# Changing a minibinder against a Rhodobacterales Hint domain-containing protein

Target, a Hint domain-containing protein from Rhodobacterales: MHMSKIELTSNRLLPGLSSDAQVRTPCGPRRIEFIRPGDLIITRDRGLQPVRMVWSYCLEDVQHPTEKPRVPVCLNTRAIGPMMPSRSLVLAPDHKVLVPSYLVASSVTDQGSLLAASGLAGCSKDAFYDNSKTKIEFYNLVFDCHEIIFANGLPVETFHPTVEALSHVDEDARREIQARFPILKKKKDPFPAADYQTIAASDYLPAYA

Starting binder: MSKKKKKKLKKEIKRFRQFLKWNAEPLDMYLDGDYDSDIDPEVDEKFVKAFVKDFLKLLKKVIKELKKL

Structure prediction before any mutation:
Amino acid sequence: MHMSKIELTSNRLLPGLSSDAQVRTPCGPRRIEFIRPGDLIITRDRGLQPVRMVWSYCLEDVQHPTEKPRVPVCLNTRAIGPMMPSRSLVLAPDHKVLVPSYLVASSVTDQGSLLAASGLAGCSKDAFYDNSKTKIEFYNLVFDCHEIIFANGLPVETFHPTVEALSHVDEDARREIQARFPILKKKKDPFPAADYQTIAASDYLPAYA
Amino acid sequence: MSKKKKKKLKKEIKRFRQFLKWNAEPLDMYLDGDYDSDIDPEVDEKFVKAFVKDFLKLLKKVIKELKKL
Repeated sequence: MHMSKIELTSNRLLPGLSSDAQVRTPCGPRRIEFIRPGDLIITRDRGLQPVRMVWSYCLEDVQHPTEKPRVPVCLNTRAIGPMMPSRSLVLAPDHKVLVPSYLVASSVTDQGSLLAASGLAGCSKDAFYDNSKTKIEFYNLVFDCHEIIFANGLPVETFHPTVEALSHVDEDARREIQARFPILKKKKDPFPAADYQTIAASDYLPAYA
Repeated sequence: MSKKKKKKLKKEIKRFRQFLKWNAEPLDMYLDGDYDSDIDPEVDEKFVKAFVKDFLKLLKKVIKELKKL
């Protein structure tokens, strides 16, 4: 029997990187759980950028069938490319990865495309839903813009506080985000749009990897 | 006529060039010592082997399409 791709569209669509994800900084890799507001992070498109906020949430009983599964995705070493990721990475199923342009069927540019981690699950033995844990903590970094950072060598998105994204965040975290970014209470979607298009899983070409 | 074969060759060259572009920075960081091999001691050997393996695979695809011309 084949485990089907889990339907995540009816769940809260929360991104996140597991606490042990190593984020590239000017001082070398640093676990995301130790990153604090004000820390400088190497971003793909804008050089060094200061973290404005860190927020996290905990998933308990990730195997619970009555709560619509929010099973994390594990990307083993080299799941996407020879150095991507450089070590096993666990992330929320809705967290988007920047997939190289040579792995995208309809690519018209060299930039790459965003794909949710759930879209990578099942494409190879190295990308899969990992339900081995009953509890996991996910971290998100918030910058002035939607950024691409490097987690375990893999380019991944950062939190983009759109109205839609905030609708999925629990009320305490949402209030803290809005306190740190008062413009979010005054204007709809005041942050710039993401720099990259999001693709469907059907556009991803693992056969060339 | 070889229009179809030239188009396939250009496609494979484009994929190879993009592979190199996307992997150049991680390789530069490895060579510069930005990865800490003491924390993950197998990273160095496996990175180089995986890169060379995929490099040769894509290069061989380009050569295969070139020989058809």

Every structure and binding effect described here is a computed prediction, and none has been measured.

## Trial 1: R17K and Q18T

How do R17K and Q18T look for binding, relative to the parent (the best design so far, here the starting binder)?

Prediction: Poor; binding deteriorates.

In the binder's first helix, Q18 rests on target Y102 and hydrogen-bonds to its backbone and to D110, while R17 has no steady contact. Threonine may be too short for that job, but the variant cannot be placed reliably, and neither change is tested alone. The parent stays.

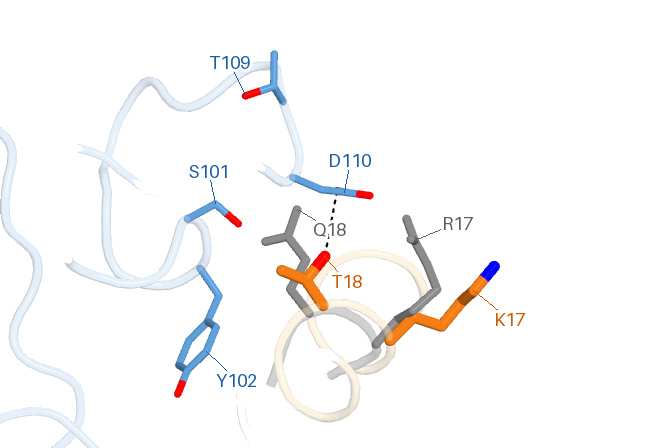
Q18T and R17K near target S101, Y102, T109 and D110, with old side chains gray, new ones orange and target residues blue. Only one of the repeated predictions is pictured each time, with dashes for its possible hydrogen bonds; the text goes by what most predictions agree on, which may be fewer bonds.

## Trial 2: E25L and F47L

Compare the E25L, F47L variant with the parent: which binds more tightly?

Prediction: Neither; they look equivalent.

On the first helix, L25 trades a salt bridge with target R24 for packing against R24 and F150. On the second, L47 keeps phenylalanine's contact with target M83 and adds S86. The new packing may offset the lost charge pair. Neither change is kept.

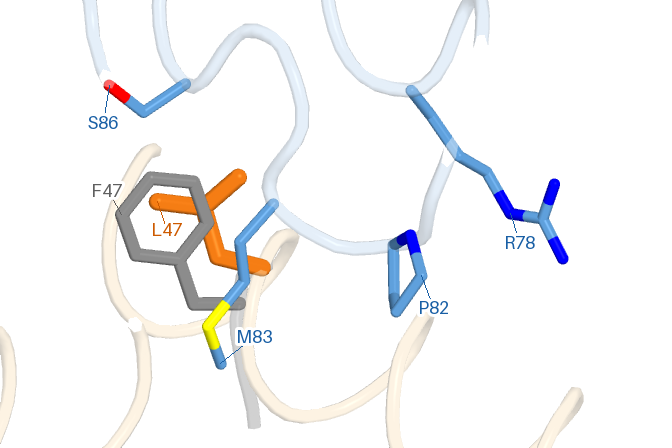
F47L beside target R78, P82, M83 and S86.

## Trial 3: W22M and D54G

Are W22M and D54G worth making?

Prediction: Probably not; binding falls.

Binder W22 lies against target R44, L98, P100, Y102, Q111 and G112 and hydrogen-bonds to S101, while D54 only grazes P82 and A209. The variant has no dependable pose. Methionine lacks the broad ring and its hydrogen-bond donor, but glycine could also loosen the second helix. Both are dropped.

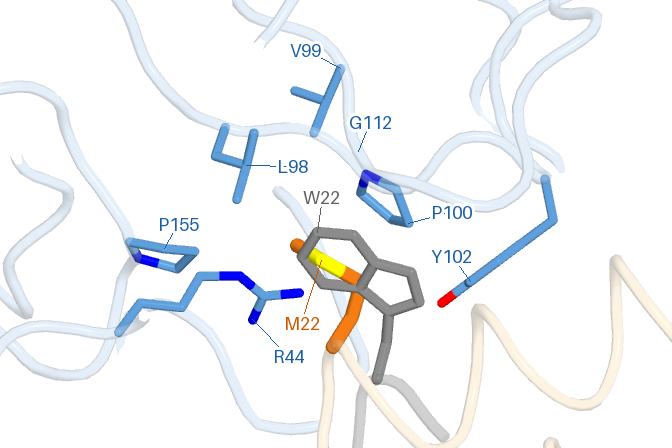
W22M among target R44, L98, P100, Y102 and G112.

## Trial 4: D38P

Will D38P let the binder engage the target more strongly?

Prediction: Yes, more strongly.

D38, in the loop between the binder's helices, has no steady contact, and proline only brushes target T25, P26, G28 and P29. Binder I39 now meets target R24 as M29 leaves it, and K46 no longer crowds the like-charged target R78. Proline may help by restricting the loop's shape. This becomes the parent.

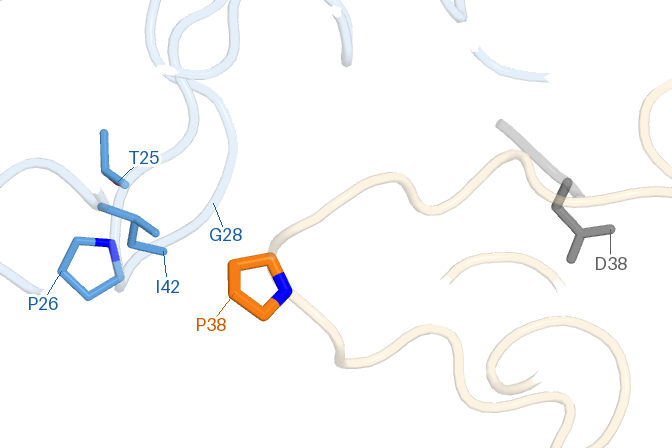
D38P near target T25, P26 and G28, with the old binder laid onto the new pose.

## Trial 5: D34N and D36E

How do D34N and D36E look for binding?

Prediction: Promising; binding improves.

Neither loop position touches the target steadily, before or after, so direct contacts do not explain the result. Elsewhere, binder K21 gains a salt bridge with target D110, while binder E12 and A50 settle against Y208 and R78, respectively. Both changes carry forward.

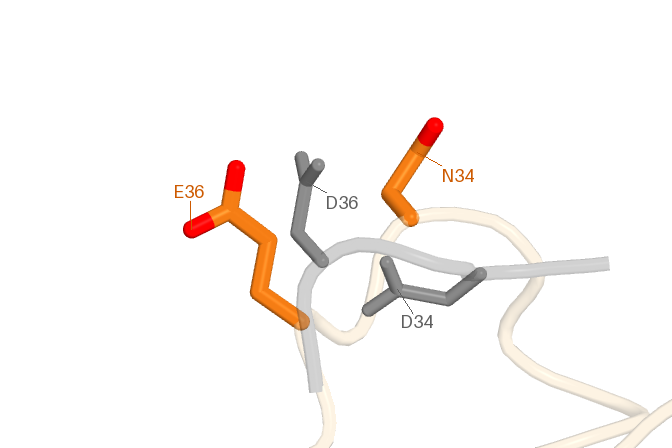
D34N and D36E, with no target residue close enough to draw.

## Trial 6: Q18W and K46E

Which binds more tightly, the Q18W, K46E variant or the parent?

Prediction: The parent does.

Tryptophan gives up glutamine's hydrogen bonds to target Y102 and D110 but spreads across S101, Y102 and S107 through D110. Binder position 46 only skims target R78 with either charge. Binder E12 and R15 lose hold of target Y208, which may outweigh the wider packing. The pair is set aside without showing which change is responsible.

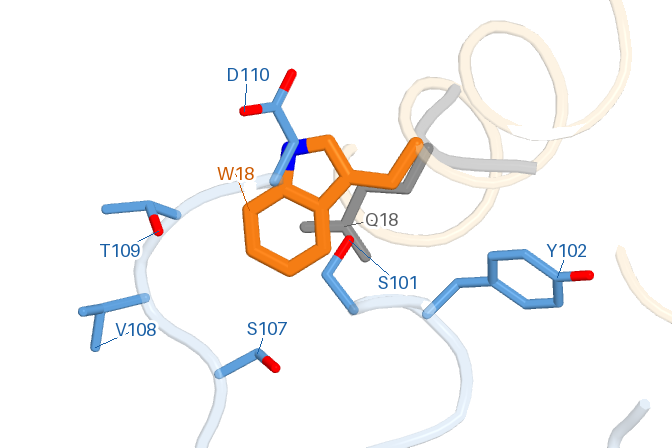
Q18W against target S101, Y102 and S107 through D110.

## Trial 7: Y30V and D44Q

Is it worth trying Y30V with D44Q?

Prediction: Probably, yes; a gain in binding is expected.

Binder Y30 has no steady contact, whereas the compact valine packs on target M83, a natural hydrophobic partner. Position 44, in the second helix, stays off the target. Binder N23 gains contact with target M83 and a hydrogen bond to Y102, though binder E42 loses a salt bridge with R87. The changes share the credit and enter the parent.

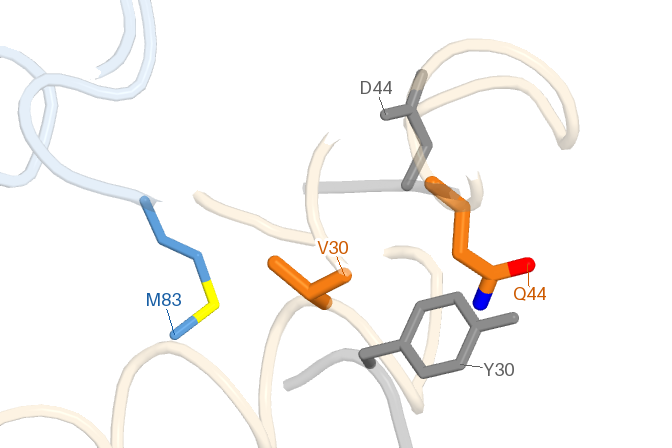
Y30V and D44Q with target M83, the old binder laid onto the new pose.

## Trial 8: Y35V

Will Y35V strengthen the binder's hold?

Prediction: No, it weakens it greatly.

From the binder's loop, Y35 packs on target M83 and S86 and hydrogen-bonds to the M83 backbone. Valine keeps none of this, and binder K14 and W22 lose hydrogen bonds to the target's backbone too. This lone change suggests that the position needs more reach than valine offers. Y35 stays.

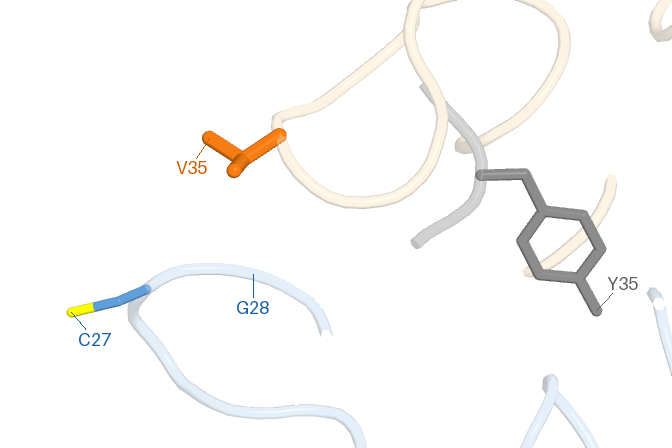
Y35V near target C27 and G28, with the old binder laid onto the new pose.

## Trial 9: Y35L and E36D

How do Y35L and E36D look for binding?

Prediction: Unremarkable, with binding about unchanged.

Leucine loses tyrosine's contacts with target M83 but still reaches S86. Binder E36 by now forms a salt bridge with target R24, which aspartate preserves while losing contact with G153. Tyrosine's hydrogen bond thus seems dispensable here, provided some packing remains. The parent is retained.

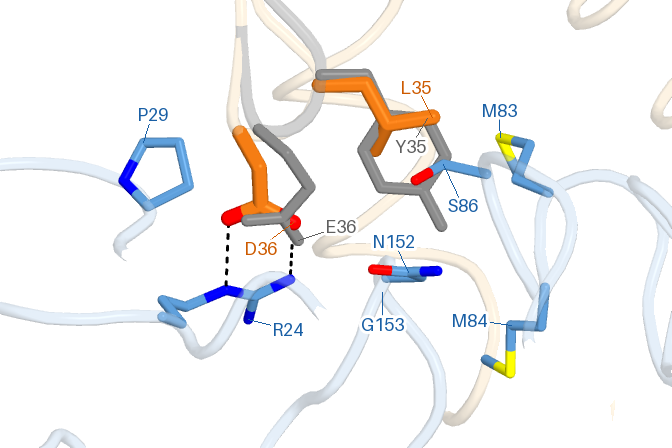
Y35L and E36D near target R24, M83, S86 and G153.

## Trial 10: Y35H and K57R

Set the Y35H, K57R variant beside the parent: which binds more tightly?

Prediction: The parent, by a wide margin.

Histidine at binder position 35 has no steady contact, and binder N23 slips off target M83. In the second helix, R57 exchanges lysine's packing on target Y208 for a hydrogen bond to the A207 backbone. Histidine may be too polar to sit where tyrosine and leucine do, though K57R could contribute. Neither is adopted.

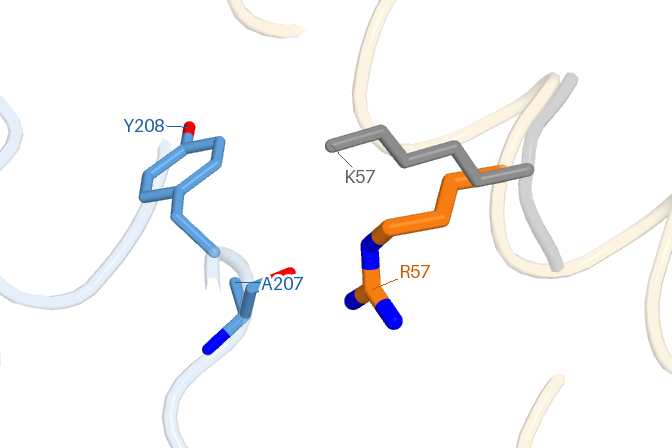
K57R beside target A207 and Y208.

## Trial 11: Q18W and S37G

What about Q18W with S37G: is it worth it?

Prediction: Probably, yes; binding improves.

W18 again replaces glutamine's hydrogen bonds with packing across target S101, Y102 and S107 through D110. Binder S37 has no steady contact, and glycine just touches target P29, while neighboring binder E36 gains contact with S86, perhaps through added loop freedom. Tryptophan touches the same residues as in trial 6, so the different outcome probably reflects its companion change or the altered parent. Both changes carry forward.

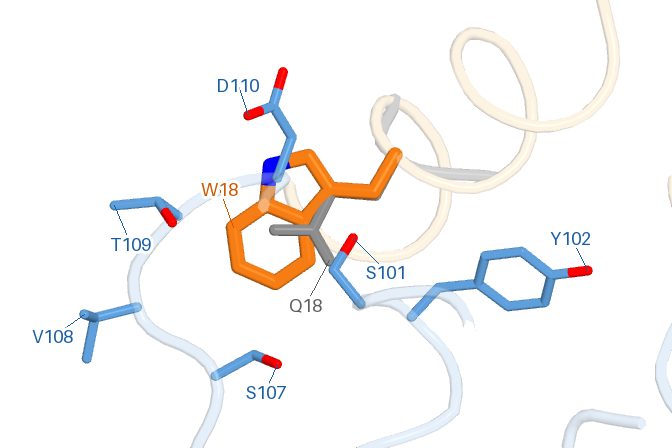
Q18W beside target S101, Y102 and S107 through D110.

## Trial 12: W18H and N23M

Will W18H and N23M let the binder engage more strongly?

Prediction: No, far less strongly.

The smaller histidine hydrogen-bonds to target S101 but no longer covers S107 and V108. Methionine keeps target P82 but loses asparagine's contact with M83 and hydrogen bond to Y102. Binder F19 and L27 also let go of P82 and M83, respectively. N23 may help by tying two target loops together, though its role is not isolated. The parent stands.

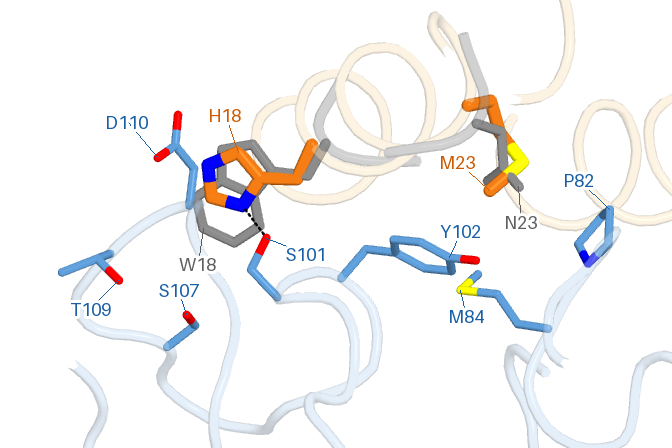
W18H and N23M near target P82, S101, Y102 and D110.

## Trial 13: R15D and A50Q

How do R15D and A50Q look for binding?

Prediction: Very poor; binding deteriorates sharply.

Binder R15 lies against target Y102 and Y208 and hydrogen-bonds to the backbone of V104 and A105. Aspartate is short and cannot donate such bonds. Glutamine may also crowd the spot where binder A50 meets target R78 and P82. No trustworthy pose emerges to check either idea, and both changes are discarded.

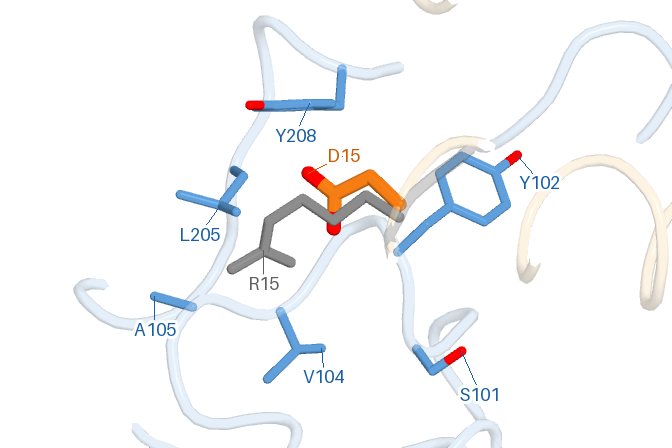
R15D near target Y102, V104, A105 and Y208, with the variant laid onto the parent's pose.

## Trial 14: E36S and G37Y

Between the E36S, G37Y variant and the parent, which binds more tightly?

Prediction: The parent, by far.

Serine loses the binder loop's salt bridge with target R24 and its packing on S86 and G153. Tyrosine finds no steady partner, and binder Y35 leaves target M83. Binder E25 picks up R24, apparently without compensating. Lost charge, added bulk or both may unseat the loop, so neither change is kept.

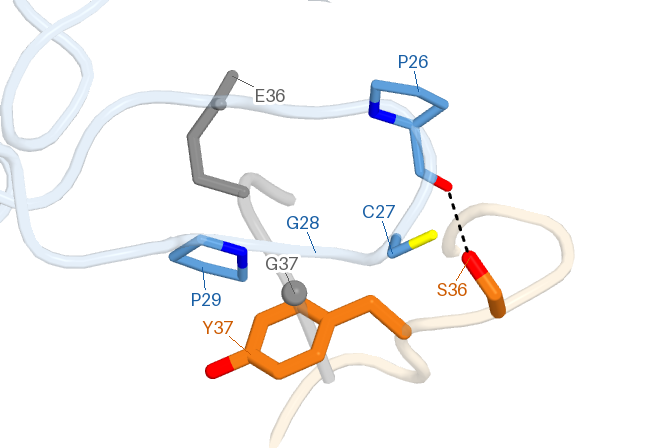
E36S and G37Y near target P26 through P29, with the old binder laid onto the new pose.

## Trial 15: R15H

Is R15H worth making?

Prediction: Probably not; binding falls steeply.

Histidine still touches target Y102, but loses Y208 and the backbone hydrogen bonds to V104 and A105. Binder E12 also loses its hydrogen bond to Y208. This single change suggests that arginine's length and hydrogen-bond donors matter, which fits the aspartate result too. R15 remains.

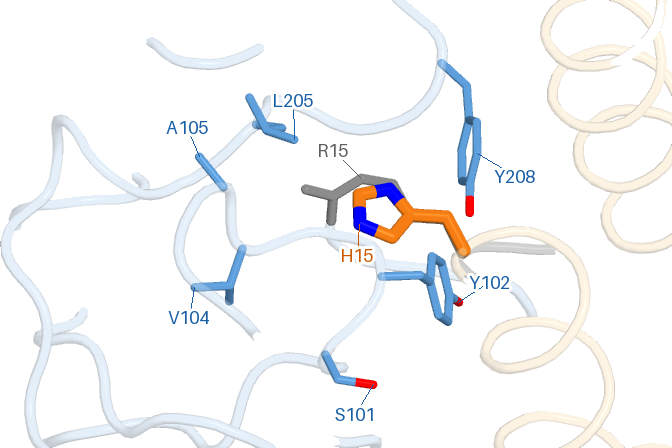
R15H among target Y102, V104, A105 and Y208.

## Trial 16: K21R and D54N

Will K21R and D54N tighten the binder's grip?

Prediction: No, they loosen it considerably.

Binder K21 pairs with target D110, and binder D54 lightly touches G81, P82 and A209. Arginine keeps the charge and asparagine the size, yet the variant's placement is uncertain. The contacts offer no clear explanation, and the parent stays.

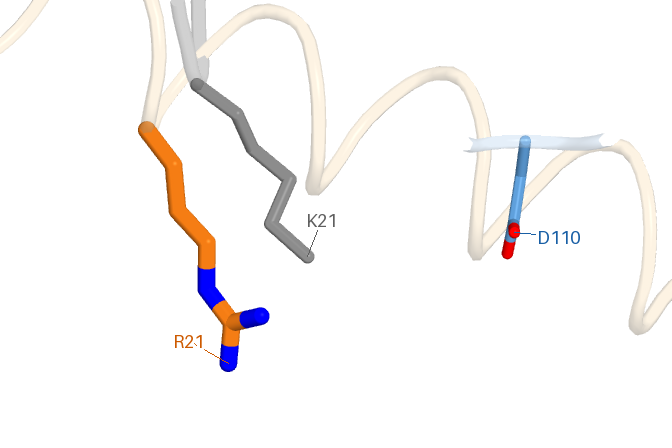
K21R beside target D110.

## Trial 17: K21P and V30W

How do K21P and V30W look for binding?

Prediction: Very poor; binding drops a long way.

Proline removes the charge that pairs with target D110 and probably disrupts the binder's first helix. Tryptophan may be too bulky where valine meets target M83. Without a reliable pose, both explanations remain conjecture. Neither change carries forward.

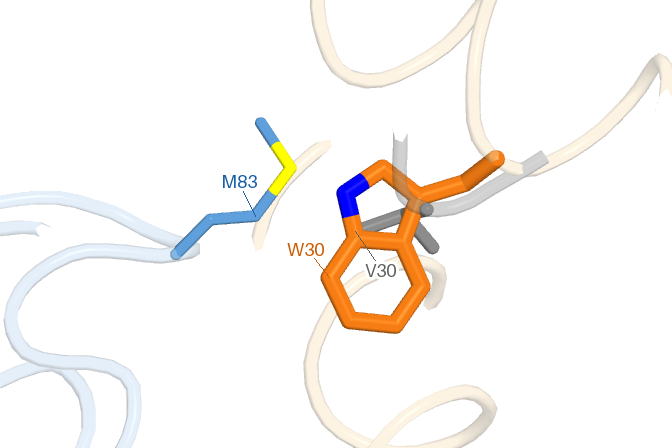
V30W beside target M83, with the variant laid onto the parent's pose.

## Trial 18: F19V and V30S

Which binds more tightly, the F19V, V30S variant or the parent?

Prediction: The parent, by a large margin.

Binder F19 spans target P82 and Y102, whereas valine reaches only Y102. Polar S30 loses target M83, as do binder N23, P26 and L27, and the pose shifts. Shrinking both hydrophobic side chains probably undermines the first helix's seat. The parent is kept.

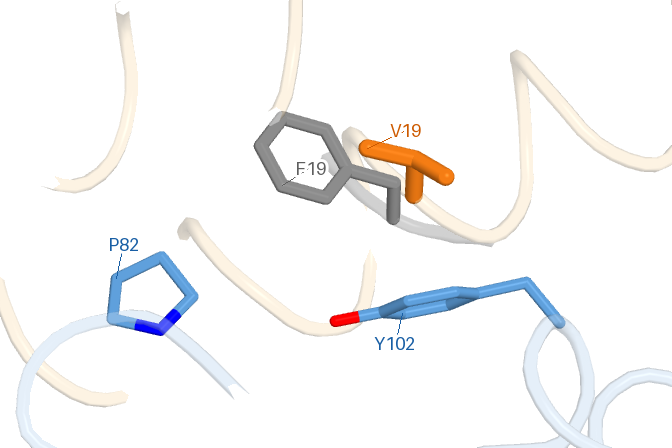
F19V beside target P82 and Y102.

## What this target wants from a binder

The best design comes from trial 11 and carries Q18W, Y30V, D34N, D36E, S37G, D38P and D44Q. It is predicted to bind far better than the starting binder, with a confidently modelled interface.

Final binder: MSKKKKKKLKKEIKRFRWFLKWNAEPLDMVLDGNYEGPIDPEVQEKFVKAFVKDFLKLLKKVIKELKKL

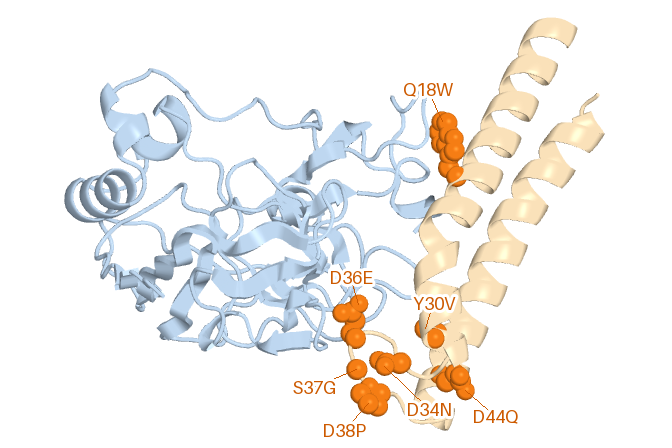
The final complex, with the target pale blue, the binder pale orange and side chains that differ from the start as orange spheres.

The predictions favor a first helix that surrounds target Y102. Binder R15 supplies long reach to the target's backbone, F19 and W22 supply aromatic surface, and N23 adds a hydrogen bond. W18 covers the adjoining target loop, though its benefit depends on context, and K21 pairs with target D110.

Around target P82 and M83, they favor hydrophobic packing from binder P26, L27, V30, F47 and F51, with a small A50 alongside. In the binder's loop, they favor tyrosine or possibly leucine at 35, an acid at 36 facing target R24, glycine at 37 and proline at 38.

The clearest things to avoid, each predicted to be costly on its own, are histidine at binder position 15 and valine at 35. Paired changes also argue, less decisively, against shrinking F19 or W22, putting proline at 21, and adding bulk at 30, 37 or 50.